The target is the photosynthetic complex assembly protein PuhC from Burkholderiales.

Target sequence: MQISGPAVPQETMAVQWKRDLAFVGQSNGDIAVMDVASRQEVARFHGEQGFLRGSLRALNRERKRNGMSPDLPFQLTGYVDGRITLLDTATGQRLNLESFGPTNSAVFSQLQWAKPAT

Starting nanobody, numbered sequentially: QVQLQESGGGLVMTGGSLRLSCAVSGRTDSIVAMAWFRQAPGKEREFVSGMLLSSGYPYSADSVKDRFTISRDKTKNTVYLQMNSLKPEDTAVYYCAAIFLPDGSSSEIDLGEIYWGQGTQVTVSS

Every structure and binding outcome here comes from computation, not experiment.

The first mutant carries G104→P in CDR3, where the glycine only grazes target R94. The predicted verdict is an improved binder. Proline lightly touches target R83 and R94, and the backbone of binder D103 gains a hydrogen bond to R94, although binder Y59 loses its bonds to target T89. Proline's ring restricts the backbone, so it may hold the loop in a useful shape. This mutant becomes the template.

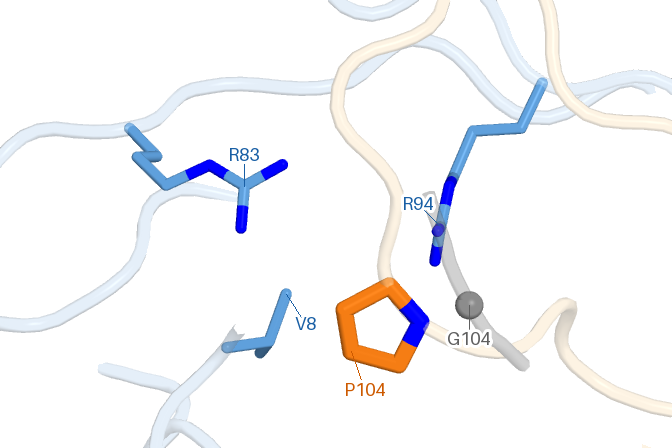
G104→P near target V8, R83 and R94, with the old side chain gray, the new one orange and target residues blue. In every panel, a dashed line is a polar contact in that particular model; some don't hold up in repeat predictions, and the text doesn't count them.

D103→N alters a CDR3 residue whose backbone hydrogen-bonds to target R94. For this binder, the substitution is predicted to be binding-neutral. Asparagine keeps that bond, meets target T12 and M13, and bonds to the M13 backbone. The charge seems dispensable, and the added contacts bring no clear gain. The template stays.

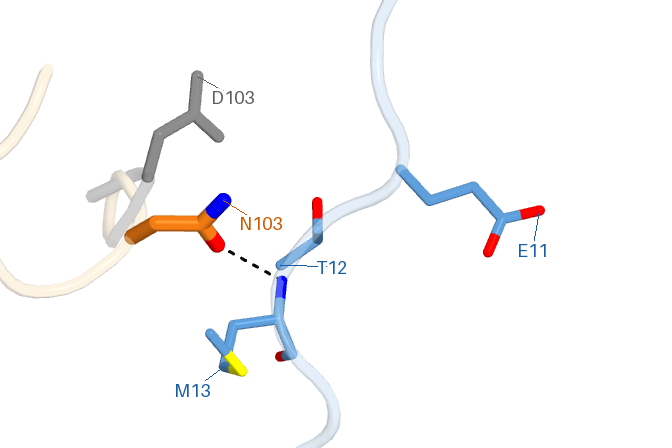
D103→N near target E11, T12 and M13, with the old binder laid onto the new pose.

In CDR2, L52→I changes a leucine resting against target D20, P73 and T89. It leaves predicted binding essentially unchanged. Isoleucine keeps only P73, and binder S54 loses its hydrogen bond to target D20, so this edge appears to tolerate looser packing. Leucine is retained.

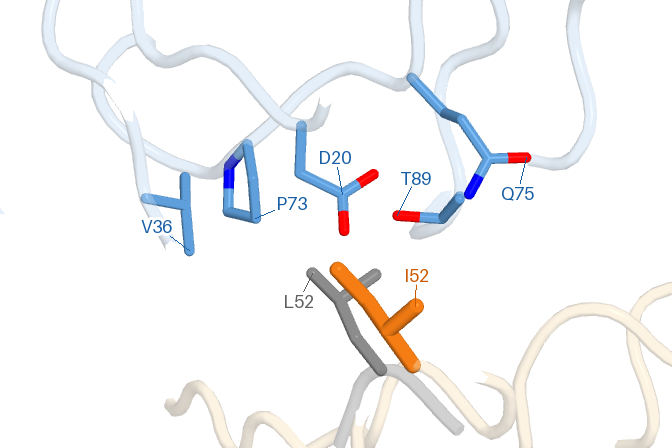
L52→I beside target D20, V36, P73, Q75 and T89.

I114→L affects a CDR3 residue that just brushes target T91. Predicted binding deteriorates sharply versus the template, which stays. The mutant cannot be placed reliably on the target. So slight a contact does not explain this, though isoleucine's branching near the backbone may support the loop's shape.

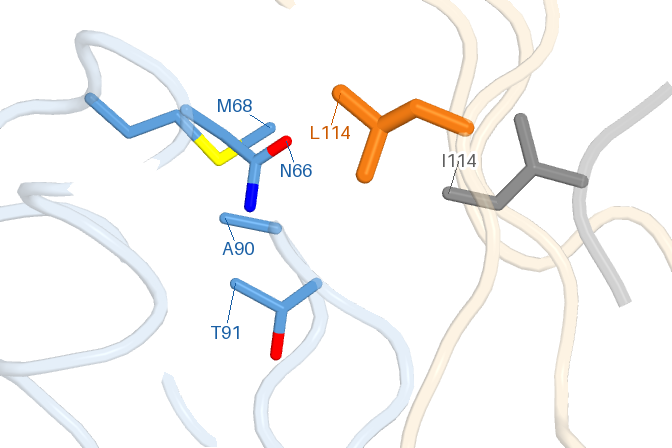
I114→L near target N66, M68, A90 and T91.

Y59→F removes the hydroxyl from a CDR2 tyrosine lying against target L72 and P73. The verdict is a severely impaired binder in prediction, with no trustworthy bound arrangement. Y59 hydrogen-bonds to target T89 in the starting design, though not in the current template, so the hydroxyl may matter more than the template's model suggests. Tyrosine stays.

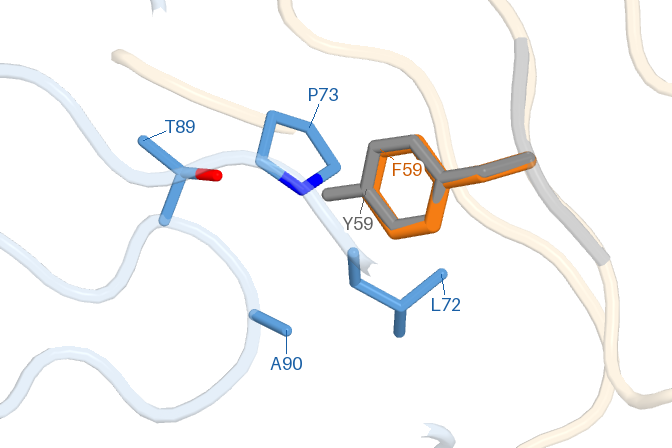
Y59→F laid onto the earlier design's pose, beside target L72, P73, T89 and A90.

D110→G removes a CDR3 side chain that lies along target R94, forms a salt bridge with it and hydrogen-bonds to target N96. The backbones of D110 and R94 also pair. For this binder, the substitution helps predicted binding. Glycine keeps only the backbone pairing, and binder P102 and D103 lose their bonds to R94. Elsewhere, binder V32 reaches target Q75, F47 reaches target A90, and Y59 again bonds to the target T89 backbone. Losing the side chain may let the whole nanobody settle better, outweighing the salt bridge. This is the new template.

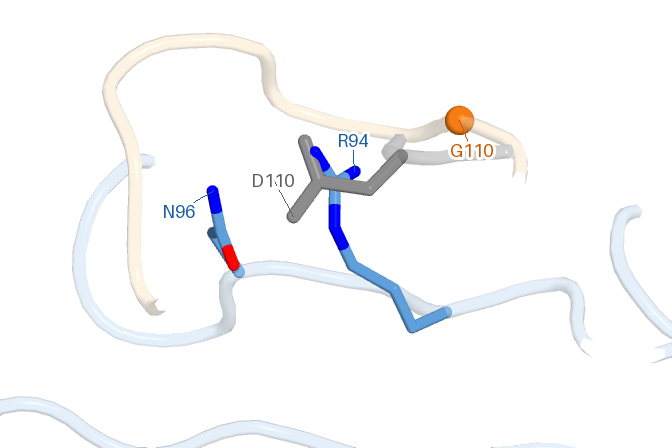
D110→G beside target R94 and N96.

Next door, I109→R puts a charge in place of a hydrophobic contact with target L95. Computed binding remains about the same. Arginine only skims target R94, and binder E108 leaves target F100, while the binder D103 backbone regains its bond to R94. These shifts may offset one another. The template keeps isoleucine.

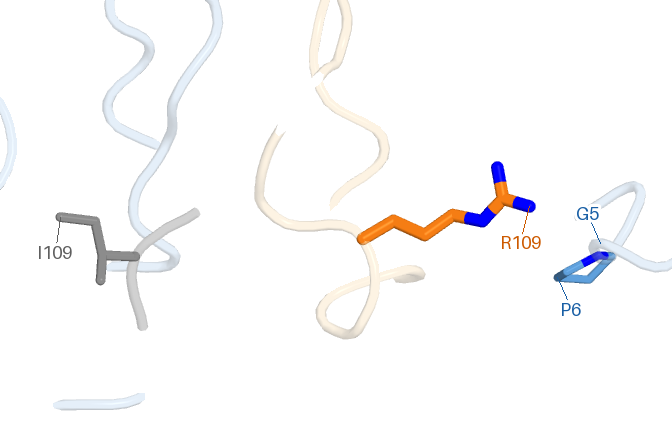
I109→R near target G5 and P6, with the old binder laid onto the new pose.

S107→Y enlarges a CDR3 residue whose backbone hydrogen-bonds to target N96. Modelled binding falls far below that of the template, which stays. The bond survives, but the ring finds no packing partner, and binder L111 loses contact with target G92. Its bulk may disturb the loop, although the contacts hardly explain so large a drop.

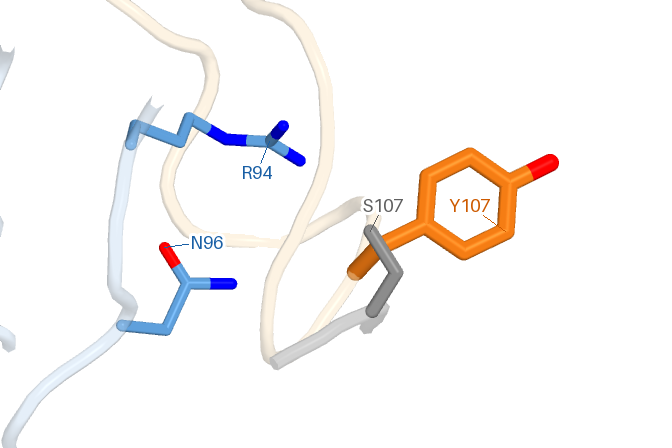
S107→Y beside target R94 and N96.

P102→A replaces a CDR3 proline that nestles against target T85, L87 and R94 and bonds through its backbone to target Y79. The predicted verdict is a much poorer binder. Alanine retains only R94, while binder I99, L101 and L111 lose contacts with target L87, V15 and G92, respectively. Proline probably both covers this strand surface and positions its neighbors, and it is kept.

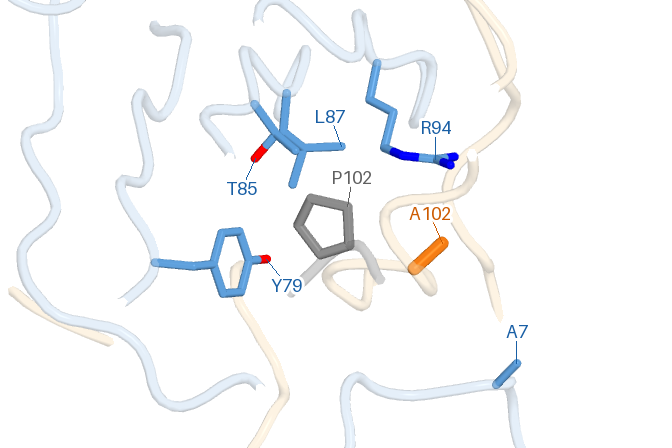
P102→A among target A7, Y79, T85, L87 and R94.

E108→A and G112→A arrive together in CDR3. Binder E108 pairs backbones with target N96 and touches target F100, while binder G112 pairs backbones with target G92. For this binder, the combination helps predicted binding. The alanines preserve all these contacts, though binder L111 slips away from target G92. Alanine may suit a stretch that binds mainly by backbone, but the contacts do not explain the gain, and neither substitution can be credited alone. Both enter the template.

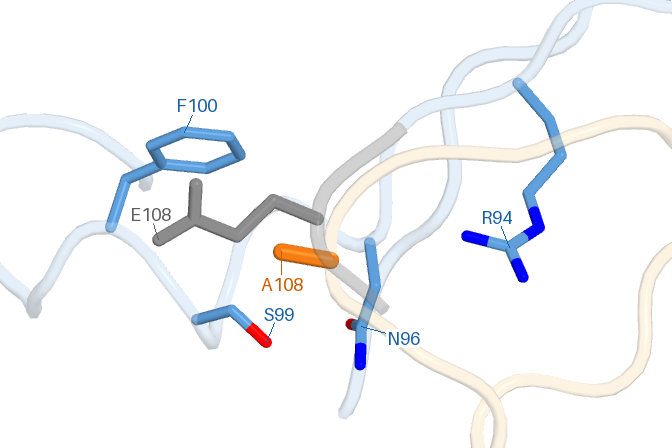
E108→A near target R94, N96, S99 and F100.

P104→L revisits a proline that now sits against target M13, Y79 and R83, with backbone hydrogen bonds to target R83 and N96. The substitution weakens predicted binding. Leucine keeps the packing and the R83 bond but loses the N96 bond, and binder L101 leaves target T77. Since proline outperforms both glycine and leucine, backbone restraint is its likely advantage. The template is unchanged.

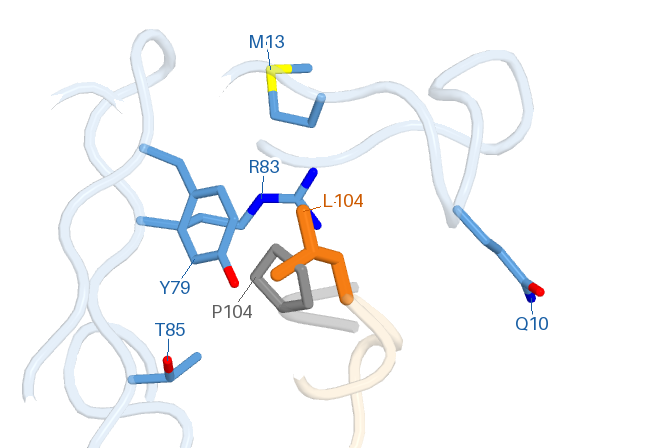
P104→L among target Q10, M13, Y79, R83 and T85.

S54→D in CDR2 is paired with L111→R in CDR3. The serine hydrogen-bonds to target D20, and the leucine leans on target Q93. Predicted binding holds steady versus the template. Aspartate trades its D20 bond for a salt bridge with target K18. Arginine forms a salt bridge with target E62, bonds to the target T91 backbone and touches target G92 and Q93, while binder V32 loses target L87. The cost of stripping water from charged groups may cancel the new attractions. Neither substitution is kept.

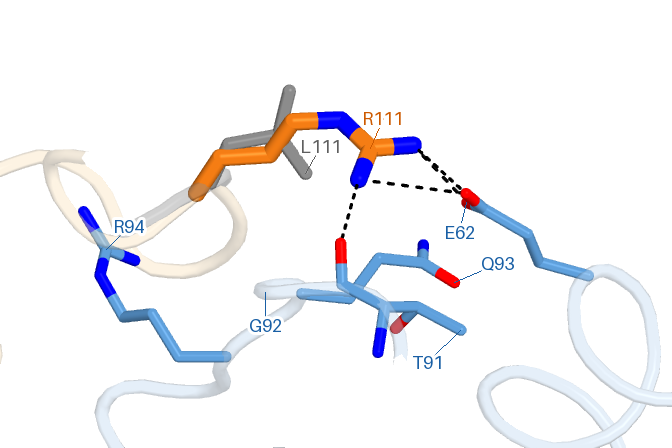
L111→R near target E62, T91, G92, Q93 and R94.

A33→S in CDR1 and F100→L in CDR3 change binder residues that lightly touch target T89 and L87, respectively. The computed verdict is an equivalent binder. Serine adds a hydrogen bond to the T89 backbone, leucine still grazes L87, and binder I99 reaches target A90 and G92. These gains may be too marginal to matter, or the substitutions may offset each other. The template stays.

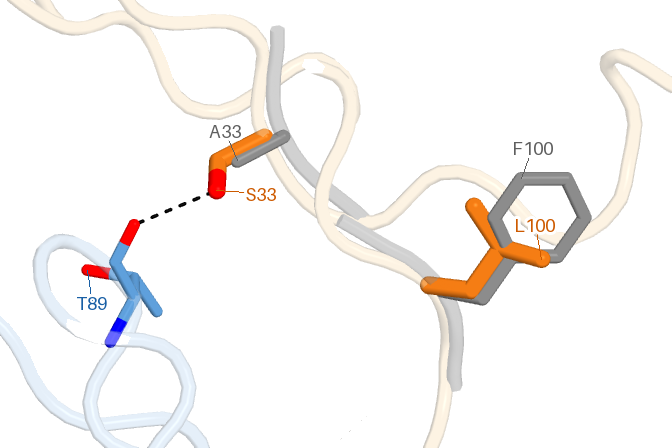
A33→S and F100→L, with target T89 drawn.

G110→S restores a side chain where glycine pairs backbones with target R94. For this binder, it greatly hinders predicted binding. Serine keeps the pairing and adds a hydrogen bond to R94, but the backbone of binder S107 loses its own bond to that residue. Both aspartate and serine engage R94 yet fare worse than glycine, suggesting that the position needs glycine's small size or backbone freedom. Glycine remains.

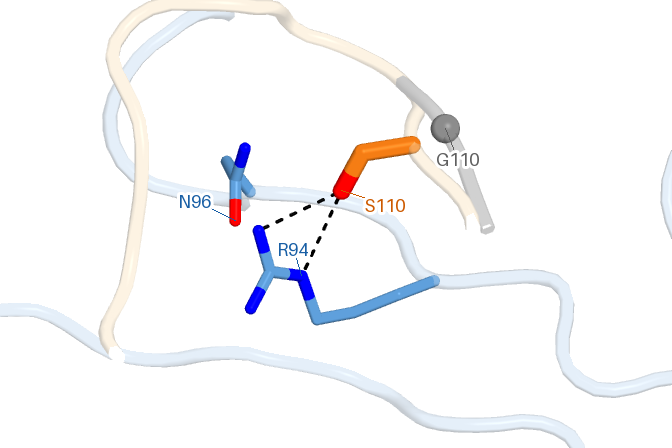
G110→S beside target R94 and N96.

F100→L and L111→R are now combined, replacing the binder's faint contact with target L87 and its packing against target Q93. The pair strongly weakens predicted binding. Arginine again engages target E62, T91, G92 and Q93, but L100 has no lasting contact, binder P102 loses target T85 and L87, and binder I109 loses target L95. Each substitution appeared earlier in a neutral pair, so together they may unseat CDR3, though neither is tested alone. The template stands.

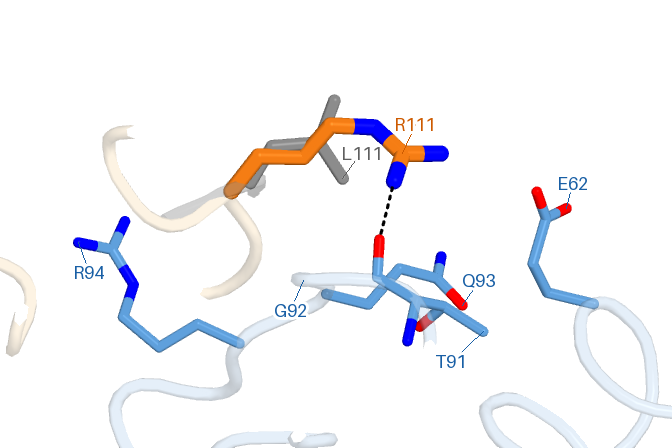
L111→R in the mutant that also carries F100→L, near target E62, T91, G92, Q93 and R94.

The best design carries G104→P, E108→A, D110→G and G112→A. It is predicted to bind far better than the starting nanobody, with a confidently modelled interface.

Final sequence: QVQLQESGGGLVMTGGSLRLSCAVSGRTDSIVAMAWFRQAPGKEREFVSGMLLSSGYPYSADSVKDRFTISRDKTKNTVYLQMNSLKPEDTAVYYCAAIFLPDPSSSAIGLAEIYWGQGTQVTVSS

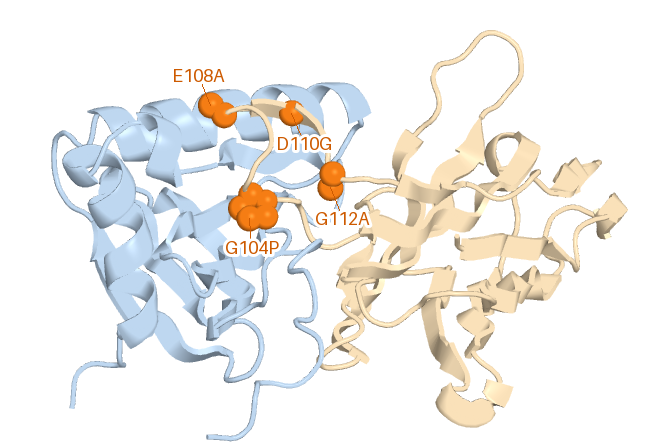
The final complex, with the target pale blue, the binder pale orange and side chains that differ from the start as orange spheres.

The predictions favor a binder whose CDR3 runs along the target strand, pairing the backbones of binder 108, 110 and 112 with target N96, R94 and G92. This stretch does best with small residues: serine at 107, glycine at 110, and alanines at 108 and 112, tested only together. Just before it, prolines are preferred at binder 102, against target T85, L87 and R94, and at 104, against target M13, Y79 and R83. Binder 59 needs tyrosine, whose ring meets target L72 and P73 and whose hydroxyl can reach target T89. Isoleucine is favored at binder 114, for reasons the contacts leave open, while 52, 103 and 109 tolerate the changes tried.

The predictions argue against bulk at binder 107, a side chain at 110, replacing either proline, and combining leucine at 100 with arginine at 111. In these models, an extra salt bridge or hydrogen bond appears to be worth less than a well-seated CDR3.